User: Which surface of the target, a SnoaL-like domain protein from Roseobacteraceae, does this 65-residue minibinder cover?

Target: MPPKVIRKAEGRARHEARAEDIALALMGVGPLPCDMFAVDATWERGTEVPAAGRSAIVKIFEDLTAPDTITVDQVVSHGKAASVSGRLTRGTQSRIFCHVIRHTNETATKIAQVVSFEHSGGRNGI

Starting binder: MSEREIFKKYFLLNKKVQEDPSPEVLKAVYKKIERLKKEYANDEFFQFLFDAQLDLIKEELKKKQ

In silico complex, binder last:
């Protein structure tokens, strides 16, 4: 069964929609072409050693598993950067996540850097 | 302080709100995000992000009155 994706807003601007799609893919939901990352892009996940380069990032994607549900709570886009945060479930476990995504330029052609955090956490009504 | 460190602090503050969205936690997190905003004033995106979150917390506090 495909994961259930819950979006908090409709009619997002183009840069916000792109950021949301990138973030979903970073969490194992939906495809993301590997060439969207700059050759020297980095992805830092929590306290793990940063993945340096497109090739290292692609290897991480091979190991991602989709959540049962994922809810996108906030998408903020400004200039070259965006932030996406939300919640997900895996079985009975709830987790929260966030990403800051920086592009190489303001036309958002390539991803240069991602910093992500994920933590166990209870669901709430915010 | 680095972008990673600031974003981690921001994430953990939002985690506290997710776990306990009481007016007391919302008010405390609001003040702490204001402090982060002053401490990391040199990044336009984070200023924009922090302002957006402060507005959301303010609106949530209004709902709980």
């Amino acid at each position: 069964m495909p994961p259930k994706v819950i979006r908090k807003a409709e009619g997002r601007a183009r840069h916000e929609a792109r950021a949301e799609d990138i973030a979903l893919a970073l969490m194992g939901v939906g495809p993301l072409p590997c060439d969207m990352f700059a050759v020297d892009a980095t992805w830092e996940r929590g306290t793990e050693v940063p993945a340096a380069g497109r090739s290292a990032i692609v290897k991480i994607f091979e190991d991602l598993t989709a959540p049962d549900t994922i809810t996108v709570d906030q998408v903020v886009s400004h200039g070259k950067a965006a932030s996406v945060s939300g919640r997900l479930t895996r079985g009975t476990q709830s987790r929260i996540f966030c990403h800051v995504i920086r592009h190489t330029n303001e036309t958002a052609t390539k991803i240069a850097q991602v910093v992500s955090f994920e933590h166990s956490g209870g669901r709430n009504g915010i | 302080m680095s972008e990673r460190e600031i974003f981690k602090k921001y994430f953990l503050l939002n985690k506290k709100v997710q776990e306990d969205p009481s007016p007391e936690v919302l008010k405390a997190v609001y003040k702490k995000i204001e402090r982060l905003k002053k401490e990391y004033a040199n990044d336009e995106f984070f200023q924009f992000l922090f302002d957006a979150q402060l507005d959301l917390i303010k609106e949530e506090l209004k709902k709980k009155q």

Reply: It lays helices 1 and 3 across a sheet of strands, where the target's nonpolar Val76, Ile96, Val100 and Phe117 mix with polar Gln74, Ser83 and Arg102. All structures and binding effects here are computed, not measured.

User: The first candidate makes the binder changes Phe7→Leu and Tyr40→Asn. What happens?

Reply: Phe7, on helix 1, rests against target Cys98, His99, Val100, Val115 and Phe117; loop residue Tyr40 has no lasting target contact. The pair is predicted to stabilize the complex and becomes the baseline for further changes. Leu7 keeps target Val100 and Phe117, while Asn40 stays clear. These contacts don't explain the gain, and neither change can be credited alone.

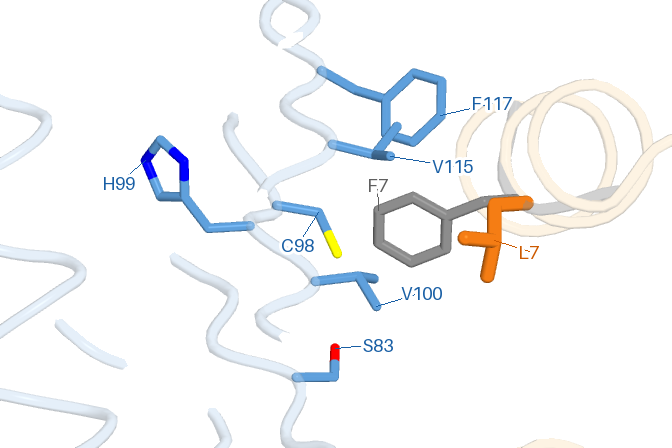
Phe7→Leu near target Val100 and Phe117, with the old side chain gray, the new one orange and target residues blue. Only one of the repeated predictions is pictured each time, with dashes for its possible hydrogen bonds; a bond that most other predictions lack is treated as absent in the text.

User: What about Leu56→Tyr?

Reply: Leu56, on helix 3, only grazes target Gln74. Predicted stability is essentially unchanged, so the baseline stays. Tyrosine finds no steady partner, suggesting this position matters little in the current pose.

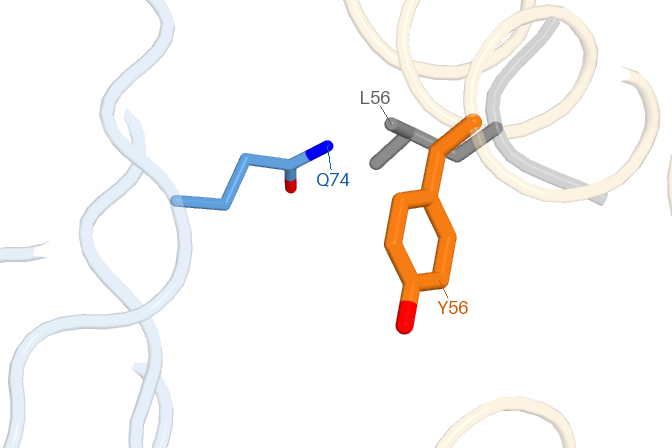
Leu56→Tyr beside target Gln74.

User: And Phe48→Asp?

Reply: Phe48, on helix 3, lies against target Val76 and His78. This change is predicted to stabilize the complex and is carried forward. Asp48 still touches target His78, despite the like charge of target Glu106 nearby. The binder shifts, and its Tyr10 now hydrogen-bonds to target Ser83 and meets Val100. Removing the bulky ring may allow this better seating.

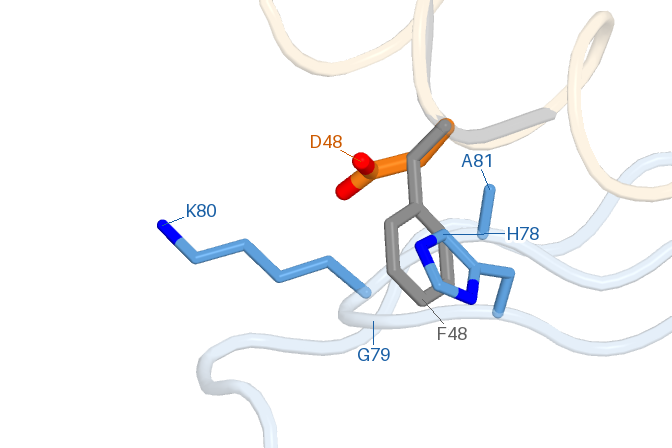
Phe48→Asp near target His78, with the old binder overlaid on the new pose.

User: How do Glu3→Asp, Asn14→Asp, Ala52→Gly and Leu56→Ile fare together?

Reply: On helix 1, Glu3 forms a salt bridge with target Arg102, and Asn14 hydrogen-bonds to target Gln74. On helix 3, Ala52 and Leu56 now cover target Val76, with Leu56 also against Gln74. The set is predicted to destabilize the complex greatly and is dropped. The pose moves and all those contacts disappear. Glycine may also loosen the helix, but no single cause is isolated.

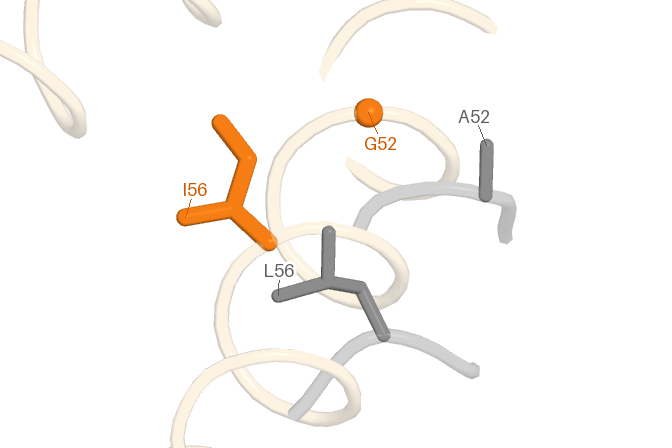
Leu56→Ile and Ala52→Gly, with the old binder overlaid on the new pose.

User: What of Gln18→Asn, Asp48→His, Ala52→Glu and Leu56→Ser?

Reply: Gln18, on helix 1, hydrogen-bonds to target Asp73 and the Gly86 backbone; the other three cover target His78, Val76 and Gln74. This candidate is predicted to destabilize the complex severely. His48 bonds to target His78 and Glu52 retains Val76, but Asn18 and Ser56 lose their partners, perhaps for lack of reach. The binder shifts, separating its Tyr10 from target Ser83.

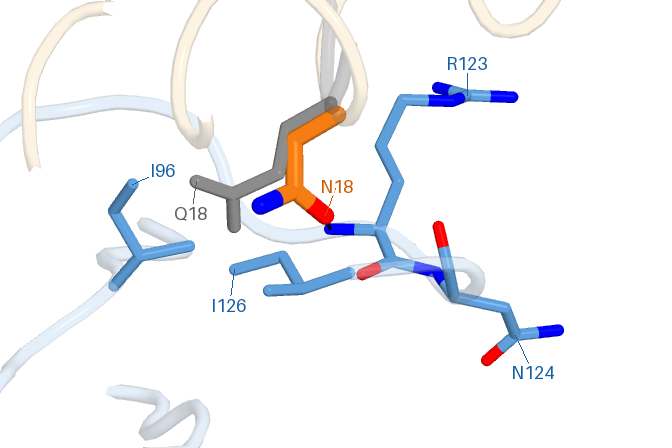
Gln18→Asn near target Ile96, Arg123 and Asn124, with the old binder overlaid on the new pose.

User: What do Tyr10→Leu and Leu49→Phe do?

Reply: Tyr10, on helix 1, engages target Ser83 and Val100, while Leu49, on helix 3, touches target Ala81. Together they are predicted to destabilize the complex sharply, leaving no reliable placement. Leucine lacks the hydrogen-bonding hydroxyl, and phenylalanine might crowd the sheet; either could contribute.

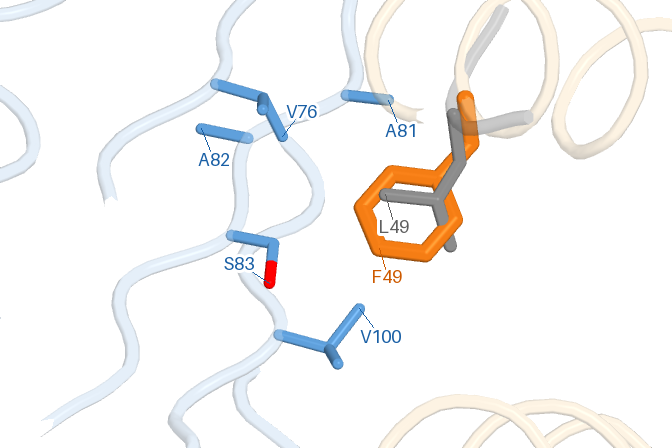
Leu49→Phe near target Ala81 and Ser83, with the candidate overlaid on the baseline pose.

User: And Asn14→Ser with Phe45→Gln?

Reply: Asn14 bonds to target Gln74, and Phe45, on helix 3, sits among target Lys80, Ala81, Val100, Ile101 and Arg102. A large destabilization is predicted. Gln45 keeps only target Arg102, which loses its salt bridge to binder Glu3, and Ser14 just brushes target Ser85. Losing the ring's broad nonpolar contact is a plausible part of the cost.

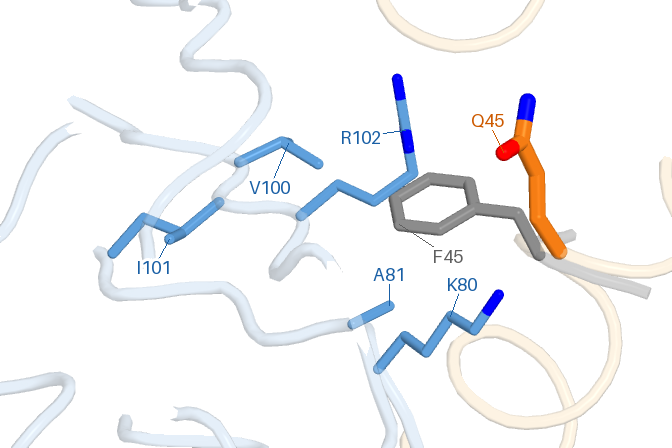
Phe45→Gln among target Ala81, Val100 and Arg102.

User: How about Leu49→Ile with Leu56→Lys?

Reply: Leu49 meets target Ala81, and Leu56 meets target Gln74 and Val76. These changes are predicted to destabilize the complex, so both leucines stay. The contacts persist, and Ile49 adds target Ser83, leaving no obvious explanation. Partly burying lysine's charge, or putting beta-branched isoleucine in a helix, may be unfavorable.

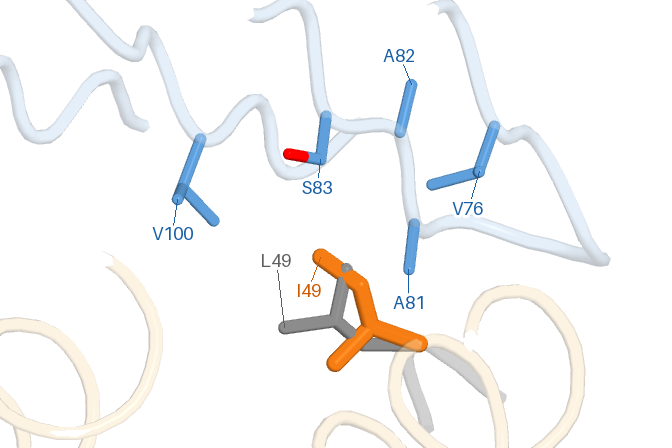
Leu49→Ile near target Ala81 and Ser83.

User: What does Asn14→Arg do alone?

Reply: It replaces the amide bonded to target Gln74, and is predicted to destabilize the complex. Yet Arg14 hydrogen-bonds to target Gln74, Ser83 and Ser85. The added bonds may not repay the cost of stripping water from a long, charged side chain and holding it still.

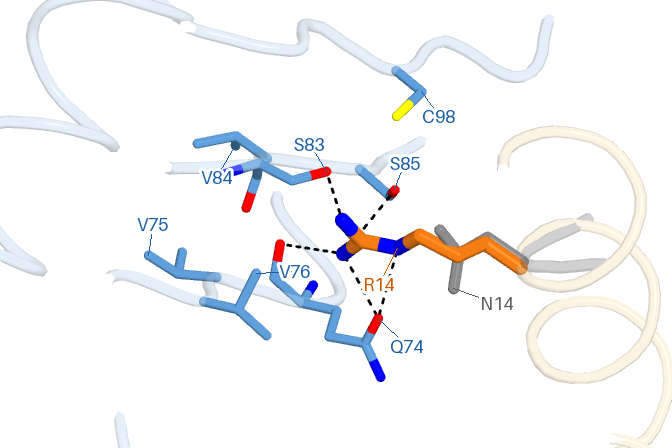
Asn14→Arg near target Gln74, Ser83 and Ser85.

User: And Phe11→Tyr?

Reply: Phe11, on helix 1, nestles against target Ile96, Cys98, Phe117, Glu118 and His119. The prediction is roughly neutral, so phenylalanine remains. Tyr11 adds hydrogen bonds to target His119 but loses Ile96 and Glu118, possibly an even trade.

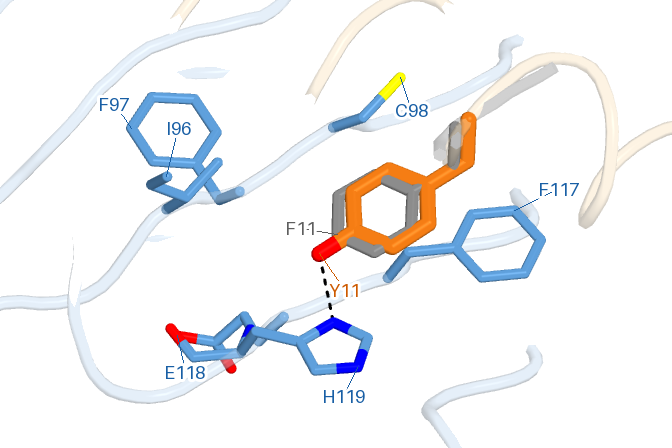
Phe11→Tyr among target Cys98, Phe117 and His119.

User: What follows from Gln18→Glu, Glu19→Pro, Asp48→Ser and Leu56→Asp?

Reply: Gln18 bonds to target Asp73 and Gly86, and its neighbor Glu19 skims target Ile96. Asp48 touches target His78, and Leu56 covers target Gln74 and Val76. The combination is predicted to destabilize the complex greatly, and no dependable pose emerges. Possible causes include proline disrupting helix 1, Glu18 repelling target Asp73, and Asp56 facing nonpolar target Val76.

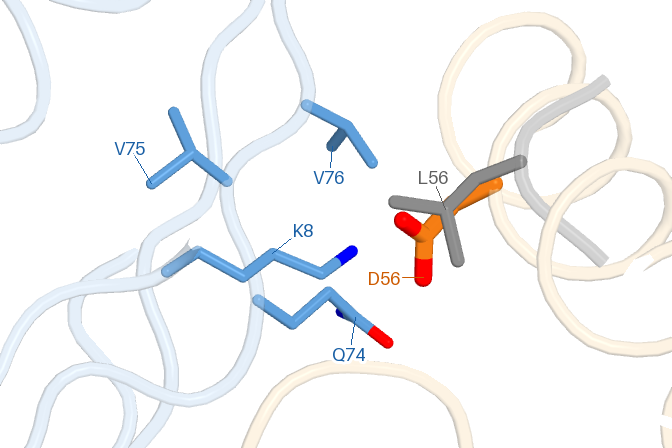
Leu56→Asp near target Gln74 and Val76, with the candidate overlaid on the baseline pose.

User: What about Leu7→Phe with Asn14→Gln?

Reply: Leu7 now contacts target Val100, Val115 and Phe117, and Asn14 bonds to target Gln74. Computed stability stays about level, and the baseline holds. Phe7 retains both valines and Gln14 keeps the bond, so the replacements probably do similar jobs.

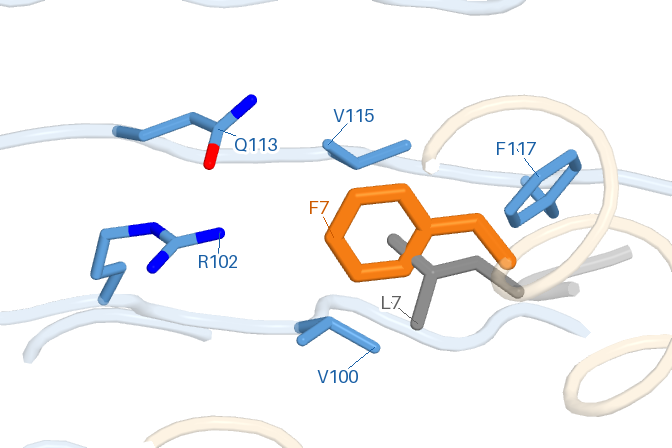
Leu7→Phe near target Val100, Val115 and Phe117.

User: And Glu3→Asn, Arg4→Glu, Gln18→Asn and Ala52→Met?

Reply: Early in helix 1, Glu3 and Arg4 form salt bridges with target Arg102 and Glu44, respectively. Gln18 bonds to target Asp73 and Gly86, and Ala52 touches target Val76. This set is predicted to destabilize the complex heavily. Asn3 and Asn18 find other hydrogen bonds and Met52 reaches target His78, but both bridges vanish, and the shifted binder's Tyr10 loses its contacts. Reversing the charge beside target Glu44 may contribute.

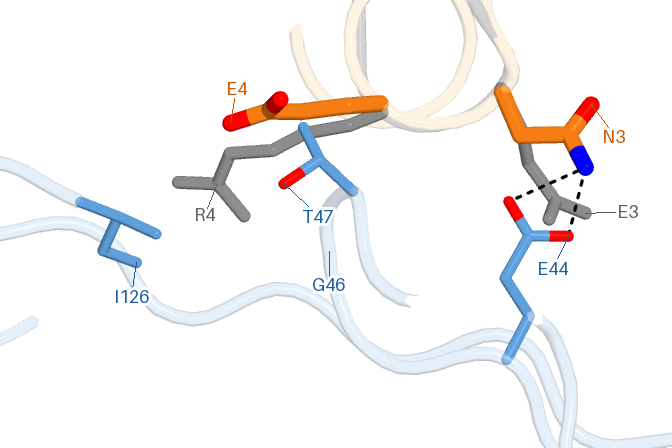
Arg4→Glu and Glu3→Asn near target Glu44 and Gly46, with the old binder overlaid on the new pose.

User: How do Phe11→His and Phe45→Asn fare?

Reply: Phe11 covers the patch around target Cys98 and Phe117, and Phe45 the one around target Ala81 and Val100. Replacing both is predicted to destabilize the complex severely, with no trustworthy pose. The more polar side chains probably cover these patches poorly, though their effects can't be separated.

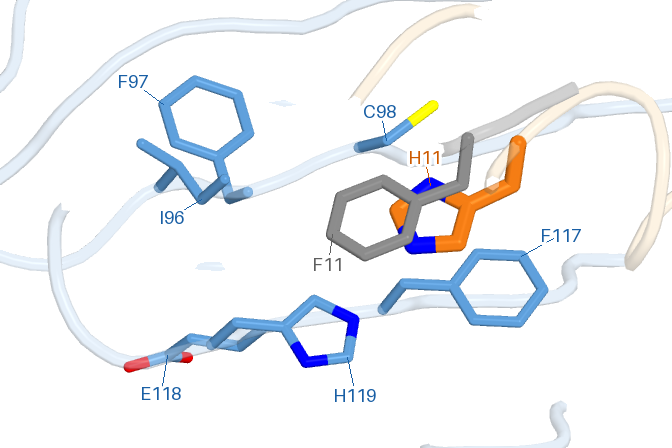
Phe11→His with target Cys98, Phe117 and His119.

User: What about Lys15→Val, Gln18→Ile, Glu19→Gln and Glu60→Gln?

Reply: On helix 1, Lys15 lies against target Ile96 and His119, Gln18 bonds to target Asp73 and Gly86, and Glu19 grazes target Ile96. Glu60, on helix 3, has no steady target partner. This candidate is predicted to stabilize the complex and becomes the baseline. Val15 keeps lysine's contacts, Ile18 spreads over target Asp73, Ser85, Gly86, Arg87 and Ile96, and Gln19 settles against that same isoleucine. Gln60 hardly reaches target Gln74. Better nonpolar coverage around target Ile96 may outweigh the lost hydrogen bonds, but the credit belongs to the set.

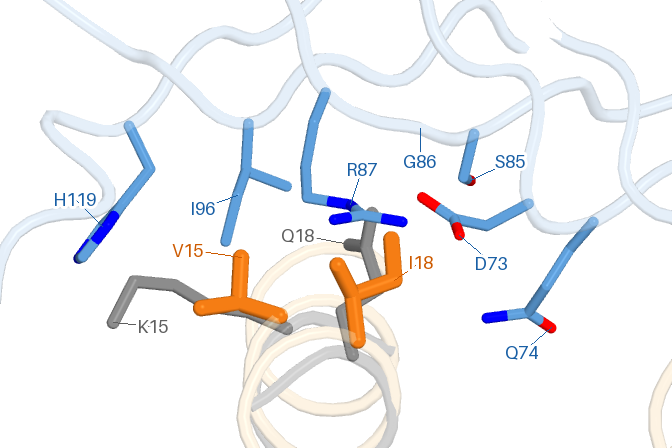
Gln18→Ile and Lys15→Val near target Asp73, Ile96 and His119.

User: What does Leu7→Asn do?

Reply: Leu7 still touches target Val100, Val115 and Phe117. Little difference in stability is predicted, so leucine stays. Asn7 retains only target Phe117, while binder Asn14 regains a bond to target Gln74 that this baseline lacks, which may compensate.

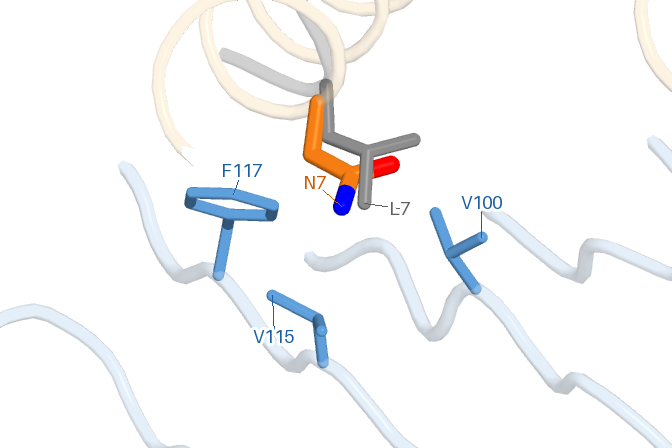
Leu7→Asn near target Val100, Val115 and Phe117.

User: And Leu7→Met?

Reply: Starting from those same leucine contacts, the change is predicted to leave the complex about as stable. Met7 reaches target Val100, Val115 and Phe117 too, consistent with a tolerant position.

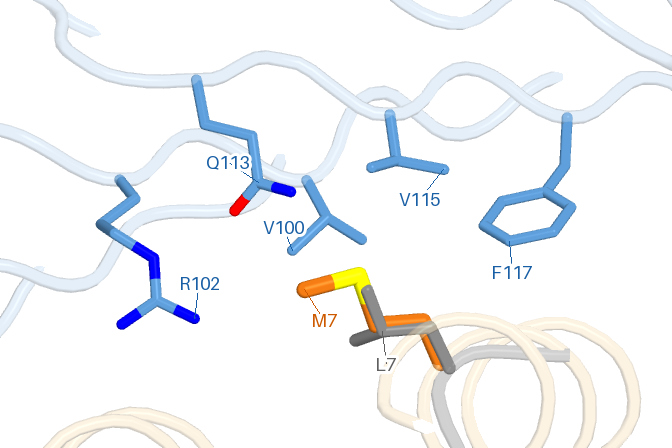
Leu7→Met near target Val100, Val115 and Phe117.

User: Which design comes out best overall?

Reply: It is the current baseline: MSEREILKKYFLLNVKVIQDPSPEVLKAVYKKIERLKKENANDEFFQDLFDAQLDLIKEQLKKKQ

It carries Phe7→Leu, Lys15→Val, Gln18→Ile, Glu19→Gln, Tyr40→Asn, Phe48→Asp and Glu60→Gln. Together these are predicted to stabilize the complex greatly relative to the start, with a confidently modelled interface.

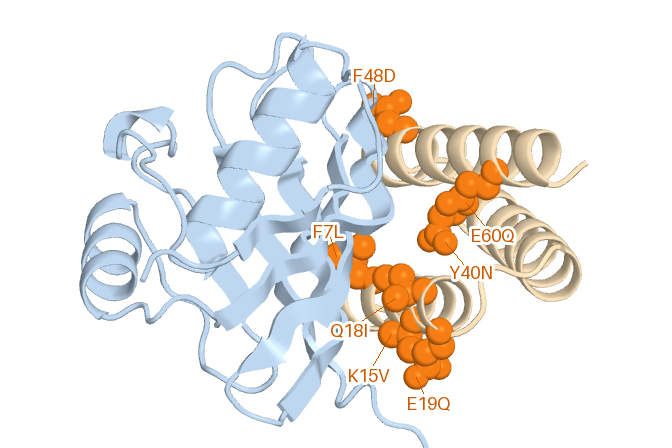
The final complex, with the target pale blue, the binder pale orange and side chains that differ from the start as orange spheres.

User: So what does this target want from a binder?

Reply: The predictions favor aromatic rings at binder positions 10, 11 and 45: tyrosine bonding to target Ser83, phenylalanine or tyrosine beside target Phe117, and phenylalanine over target Ala81 and Val100. They also favor nonpolar Val15 and Ile18 around target Ile96, Ala52 and Leu56 over target Val76, Leu49 against target Ala81, and aspartate rather than phenylalanine at 48. Binder Glu3 and Arg4 supply polar contacts to target Arg102 and Gly46, a neutral amide suits position 14, and position 7 accepts varied side chains.

The predictions disfavor arginine at 14, despite its extra hydrogen bonds. Less certainly, because these changes come in groups, they argue against removing the rings at 10, 11 and 45, reversing the charge at 4, placing a charge at 56, or putting glycine or proline in the contacting helices.